# Substitutions in a nanobody against a NUDIX domain protein

This site on an actinomycete NUDIX domain-containing protein mixed acidic and basic side chains with aromatic and aliphatic ones. A binder had to cover nonpolar surface without paying too much for removing water from the nearby charges.

Target sequence: MSTPHRPSARVLLVDEQDRLLLFLDGLKEKFWLTPGGGIDPGETVEEAALRELREETGLIVAPDSLGAVVATTSGYYLADWDGVIRSATDTYFFVRTAHFTPDTSGFTDYERETVQEHRWWTPAEIADAPPSVVPWGLAGLLPGLLAGRMPAAPVALPWHHPGVTP

Starting nanobody: QVQLVETGGGLVQPGGSLRLSCTASGFTFSDSNMHWVRQAPGKGLEWLSGIDGDTGETFYADSVKGRFTISRDNAKNTLYLQMNSLQPDDTAVYFCAKIVDTSHHPGFTYWGQGTQVTVSS

Folding the sequences together gives this model.
């Protein structure tokens, strides 16, 4: 019996002042998360990234502008809706944009319930970010990306809990 | 920072009992949904039991129902798993887990480092 897998596409989206867009998401415990989400059946990871940007922010990015994958995370999670343990892989792209206010009219009812706010975080704020900012390791990754130095291969970042994962 | 530390594993004979503990820190334990999961050698992860943070309601996988009991002590920030009538196929690493509900990232689950339980015939 194999563990079901849930791949996700996420975007490190920065404005012209190098500020990173994150959403504060959660009911009891809250995390600052990038735009993104699960890859639908029949979708590529690139198609999912573009779709999630449009749905969660209103931003439309040409496929050619998405660039290469800059980071990945992988781990396991227990799904609260069905009690099934899944493996997960998040794939991160890096995208620059002009500053804007995200259009959240495309949120599902569940997203409207759990997403509390958005915020454009400065590089200094990311350097000192609390553990609630995900992905972990972003403080080490982001300065190079902002300087235009893309990694030769996607950087493997910690799953959201450093230490042991099953 | 969230930390979960399992203790209480060990070697036990078939039919024996063990009580596992999971000491939690770095979050509000009393209103968190907590779970036990195990991984037998060469096998995938198996969910065993959960306890709802708001209601205190408990849930069990069929494989352990009637033999295992989940409980919590909020004053000690500790989750427990009482395991009775242990059999060799209960041999596994046992993990406690904390789930966080978000809409943007389903994989927010914190795991402990695990504790080994060995049931030797």
């Amino acid at each position: 019996m194999s563990t079901p897998h849930r791949p996700s596409a996420r975007v490190l989206l920065v404005d012209e002042q190098d500020r990173l867009l994150l959403f504060l998401d959660g009911l009891k415990e809250k995390f600052w998360l990038t735009p993104g989400g699960g890859i639908d059946p029949g979708e590529t990871v690139e198609e999912a990234a573009l779709r999630e940007l449009r749905e969660e922010t209103g931003l439309i990015v040409a496929p050619d502008s998405l660039g290469a994958v800059v980071a990945t995370t992988s781990g396991y999670y227990l799904a609260d809706w069905d009690g099934v343990i899944r493996s997960a892989t998040d794939t991160y792209f890096f995208v620059r944009t002009a500053h804007f206010t995200p259009d959240t009219s495309g949120f599902t009812d569940y997203e409207r319930e759990t997403v509390q706010e958005h915020r454009w975080w400065t590089p200094a704020e990311i350097a000192d970010a609390p553990p609630s900012v995900v992905p972990w390791g972003l403080a080490g990754l982001l300065p190079g990306l902002l300087a235009g130095r893309m990694p030769a291969a996607p950087v493997a970042l910690p799953w959201h809990h450093p230490g042991v994962t099953p | 920072q969230v930390q979960l530390v399992e203790t209480g594993g060990g070697l036990v004979q078939p039919g024996g009992s063990l009580r596992l503990s999971c000491t939690a820190s770095g979050f509000t334990f009393s209103d968190s949904n907590m779970h036990w999961v195990r991984q037998a050698p060469g096998k995938g992860l198996e969910w065993l039991s959960g306890i709802d943070g708001d209601t205190g309601e408990t849930f069990y996988a069929d494989s352990v129902k009637g033999r295992f009991t989940i409980s919590r002590d909020n004053a000690k920030n500790t989750l427990y798993l009482q395991m009775n009538s242990l059999q060799p196929d209960d041999t596994a690493v046992y993990f406690c887990a904390k789930i966080v509900d978000t809409s943007h990232h389903p994989g927010f689950t914190y795991w402990g480092q695990g504790t080994q339980v060995t049931v030797s015939s």

Every structure and binding effect described here was predicted by computation, not measured. Residues are numbered sequentially along each chain, not by an antibody scheme. Substituted residues belong to the binder, and their contact partners to the target.

## Round 1: D101K/F108M

In CDR3, D101 lay near the like charge of target D80, and F108 packed against F31, L33, V134 and H160. The variant was inferior to the start by the score. No reliable pose emerged, so contacts could not explain why.

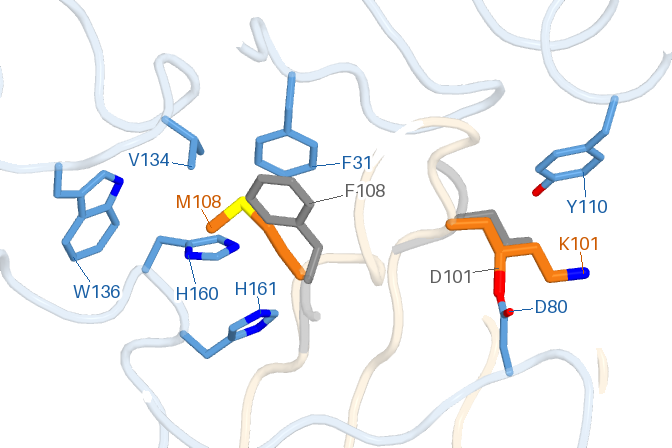
F108M and D101K near target F31, D80 and H160, with old side chains gray, new ones orange and target residues blue. The close-ups each come from a single predicted structure, whose polar contacts are dashed; a bond that most other predictions lack is treated as absent in the text.

## Round 2: H104L/G107D/F108M

H104 hydrogen-bonded to target D25 in a pocket including F23, E56 and V115. The G107 backbone bonded to H160, which F108 also touched. This combination was expected to be a stronger binder and became the running best. L104 kept backbone bonds to R10 and D25, D107 met Y77 and A88 despite nearby D90, and M108 retained F31 and H160. The round could not separate their contributions.

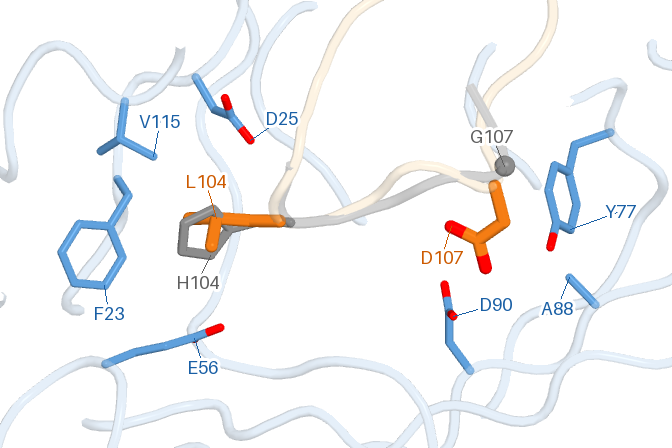
H104L and G107D with target F23, D25, Y77 and D90.

## Round 3: L104K

L104 rested against target F23, D25, E56, E111 and V115. Lysine was expected to hurt. It formed a salt bridge with E56, which probably did not repay the cost of burying a charge.

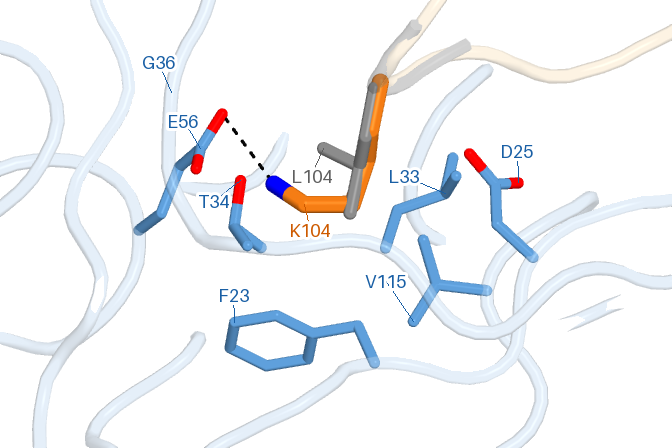
L104K with target F23, D25 and E56.

## Round 4: K98R/T102K

In CDR3, K98 formed a salt bridge with target E29, and T102 touched D25 and L33. The pair was inferior by the score. R98 preserved the bridge, but K102 made little contact, and backbone bonds to D25, L27 and K28 disappeared, suggesting a less well seated loop.

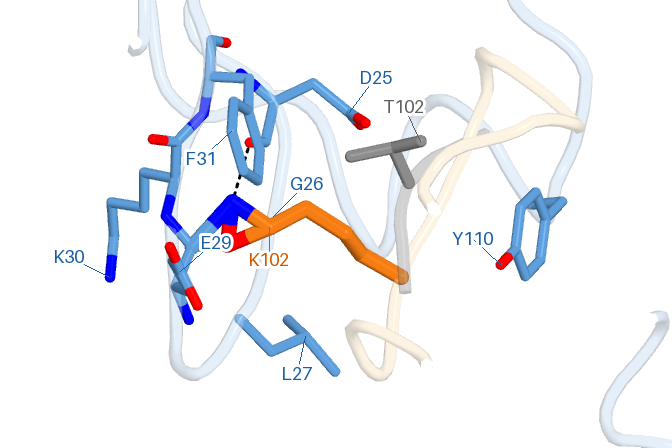
T102K with target D25, G26 and L27.

## Round 5: L104H

This reversion replaced the leucine lying against target F23 and V115. A weaker binder was expected. Histidine hydrogen-bonded to D25 and E56 but left F23, suggesting that nonpolar packing was worth more here than added polar bonds.

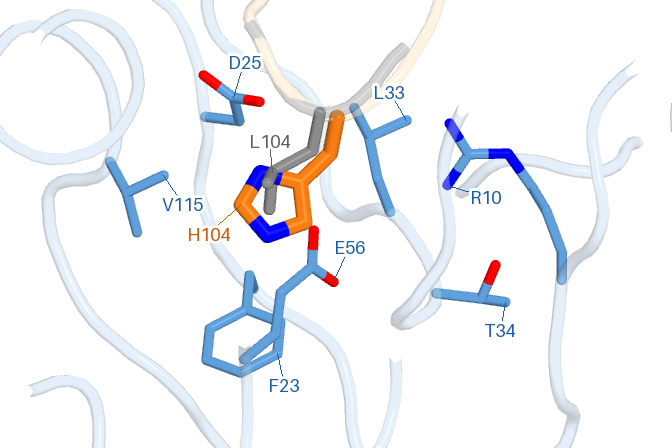
L104H with target F23, D25 and E56.

## Round 6: D31L/L104I

D31 in CDR1 touched target K28 and made a backbone bond to it, while L104 occupied the pocket. The result was inferior by the score. L31 kept both contacts, and I104 exchanged V115 for L33. Its different branching may have fitted less well, although neither substitution was isolated.

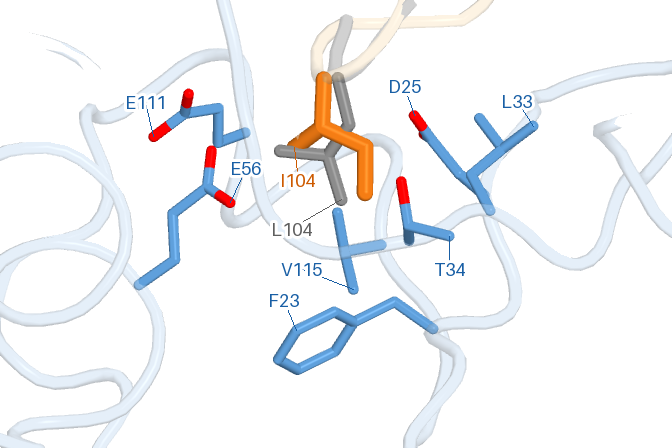
L104I with target F23, L33 and V115.

## Round 7: D107I

D107 touched target Y77 and A88, close to acidic D90. Isoleucine was expected to hurt. It removed the like-charge pairing and reached W159, but binder T109 and Y110 lost contacts with target H160, which may have outweighed those gains.

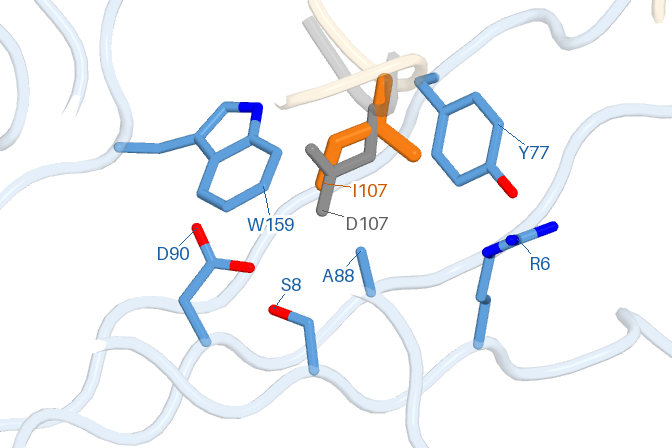
D107I with target Y77, A88, D90 and W159.

## Round 8: F27Y/L104E/P106E

F27 in CDR1 grazed target E29, L104 filled the pocket, and P106 touched R6. The variant was expected to bind more weakly. Y27 remained peripheral. E104 and E106 paired with R10 and R6, respectively, but probably met repulsion, the former from D25, E56 and E111 and the latter from D90.

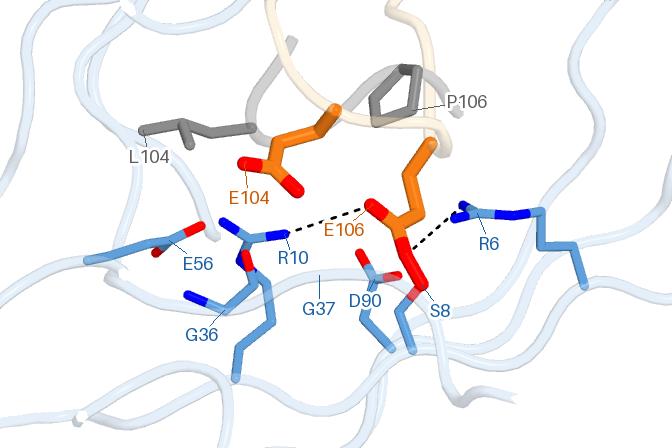
L104E and P106E with target R6, R10, E56 and D90.

## Round 9: D31E/V100G/L104E

Binder D31 contacted target K28, V100 lay against target F31, and L104 met F23 and V115. The combination was far inferior by the score. It could not be placed confidently on the target, leaving the cause unresolved.

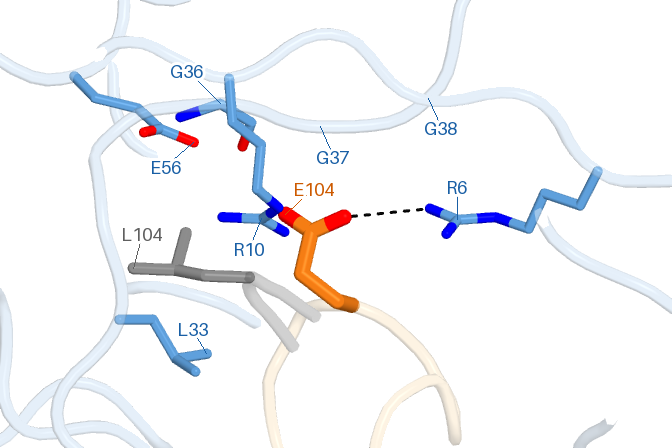
L104E with target R10, L33 and E56.

## Round 10: N33K

N33 in CDR1 scarcely reached target D80. Lysine was about level by the score and was not retained. It formed a salt bridge with D80, whose benefit may have been offset by lost hydration.

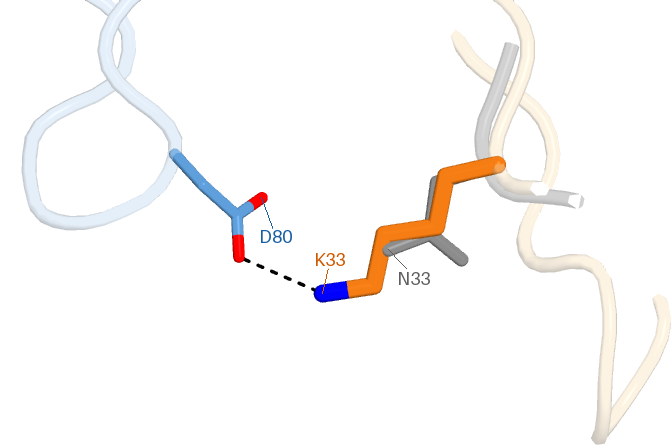
N33K with target D80.

## Round 11: D101K

In the running best, still from round 2, D101 shared a backbone hydrogen bond with target L27. Lysine was expected to help and was carried forward. K101 packed against D80, and binder H105 gained target W159. A positive charge plausibly suited D80, although no salt bridge was modelled. Given round 1, the benefit may have depended on the surrounding loop.

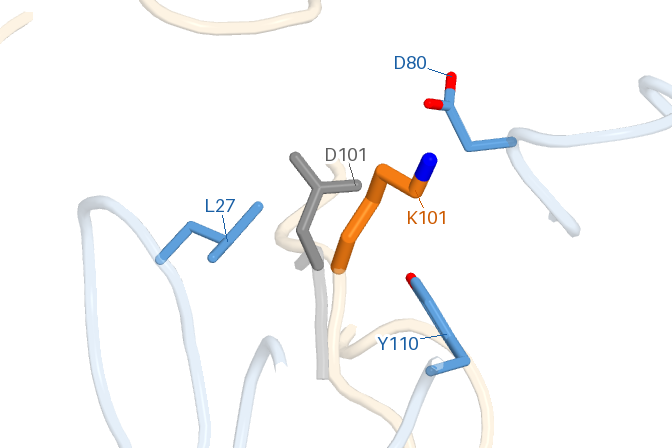
D101K with target L27, D80 and Y110.

## Round 12: S32R/L104N

S32 in CDR1 lay at the edge of target E29, and L104 contacted F23 and V115. The pair was inferior to the new running best by the score. R32 made a salt bridge with E29 and N104 bonded to E56, but losing F23 and V115 probably cost more.

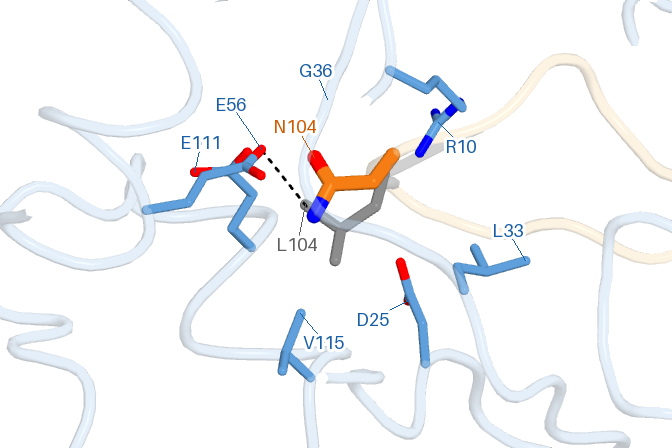
L104N with target D25, E56 and V115.

## Round 13: I99V/S103A

In CDR3, I99 touched target L78 and D80, while S103 hydrogen-bonded to T114 beside target Y110 and E111. The pair was superior by the score and became the running best. V99 kept only L78. A103 packed against T114 and retained its backbone bond to D25, and binder M108 gained L33. Smaller side chains may have let the loop settle, but neither was tested alone.

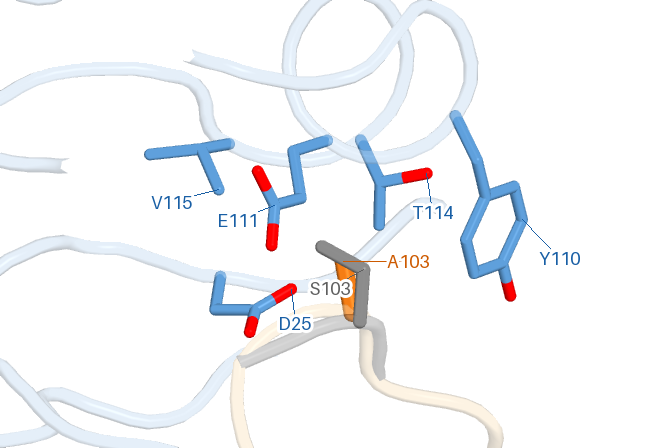
S103A with target D25, Y110, E111 and T114.

## Round 14: A103S/L104R/M108F

A103 lay against target T114, L104 against F23 and V115, and M108 against F31, L33, V134 and H160. A much weaker binder was expected. S103 added hydrogen bonds, and F108 kept the same partners. R104 formed salt bridges with D25 and E56 but approached R10, so burial and repulsion may both have contributed.

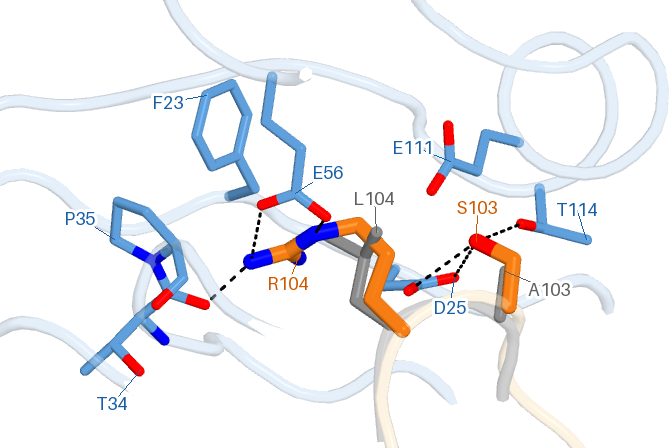
L104R and A103S with target D25, E56 and T114.

## Round 15: L104Y/M108S

L104 made backbone bonds to target R10 and D25, and M108 covered the F31 patch. The variant was far inferior by the score. The pose shifted, with Y104 lying outside the pocket against target W81 and Y110, and S108 making little contact. Both anchoring points appeared to be lost.

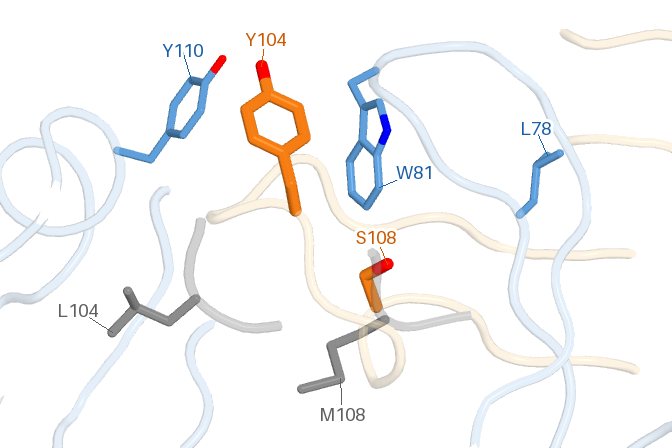
L104Y and M108S with target L78, W81 and Y110, the old binder superimposed on the new pose.

## Round 16: P106G/D107G/M108F

P106 touched target R6 and Y77, D107 now bonded to the D80 backbone, and M108 lay on the F31 patch. These substitutions were expected to hurt greatly. F108 held the patch, but both glycines only brushed the target, and binder H105 lost packing with R10 and W159. Consecutive glycines probably loosened the loop.

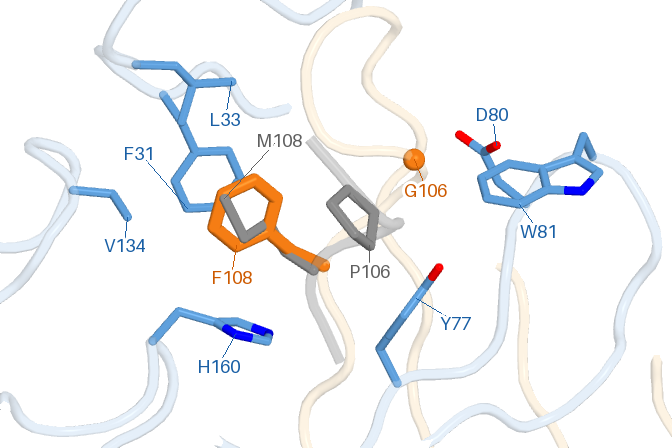
M108F and P106G with target F31, Y77, W81 and H160.

## Round 17: M108Y

M108 contacted target F31, L33, V134 and H160. Tyrosine was inferior by the score. Its partners were identical, so they offered no clear explanation; flexible methionine may simply have fitted better.

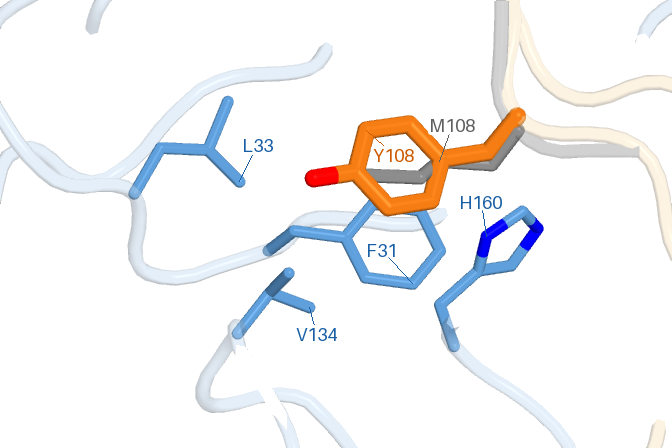
M108Y with target F31, L33, V134 and H160.

## Round 18: L104H

L104 still touched target F23 and V115, with backbone bonds to R10 and D25. In this background, histidine was expected to give a much weaker binder. It bonded to D25 but lost F23 and the R10 bond, while binder H105 lost D90 and W159. This wider disturbance may explain the larger penalty than in round 5.

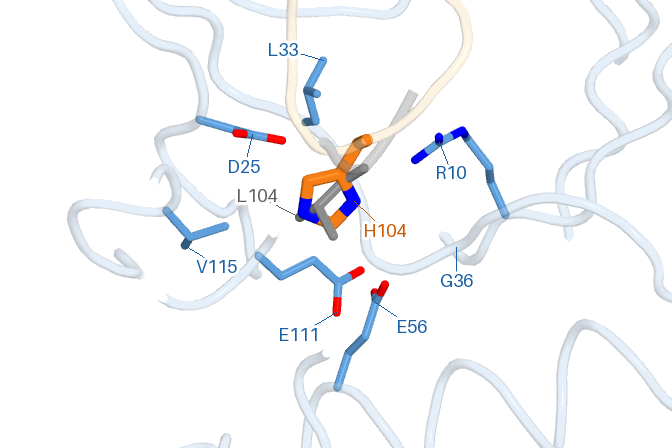
L104H with target R10, D25, E56 and V115.

## The resulting design: I99V/D101K/S103A/H104L/G107D/F108M

The overall best came from round 13 and included the substitutions of rounds 2 and 11. It was far superior to the start by the score, with a moderately confident predicted interface.

Final sequence: QVQLVETGGGLVQPGGSLRLSCTASGFTFSDSNMHWVRQAPGKGLEWLSGIDGDTGETFYADSVKGRFTISRDNAKNTLYLQMNSLQPDDTAVYFCAKVVKTALHPDMTYWGQGTQVTVSS

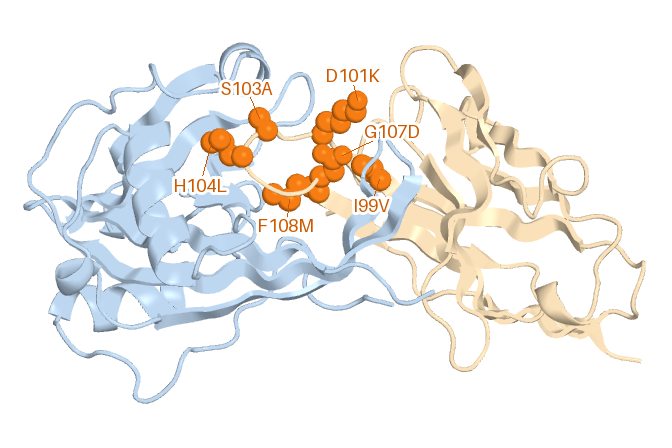
The final complex, with the target pale blue, the binder pale orange and the changed side chains as orange spheres.

CDR3 carried most of the modelled interface, supported by unchanged framework residues V37, L45, W47 and W111 against target Y76, L78, I85 and P166. The predictions favored leucine at binder position 104, packed against target F23 and V115 with its backbone bonded to R10 and D25. They also favored lysine at 101 beside target D80 in the remodelled loop, aspartate over isoleucine at 107, methionine over tyrosine at 108, and the small nonpolar pair V99 and A103.

The predictions disfavored histidine and lysine at 104, and every combination that replaced this leucine. Combinations putting glycine at 100 or at 106 and 107, or lysine at 102, also fared poorly. Overall, they favored a closely seated loop with nonpolar packing over additional salt bridges.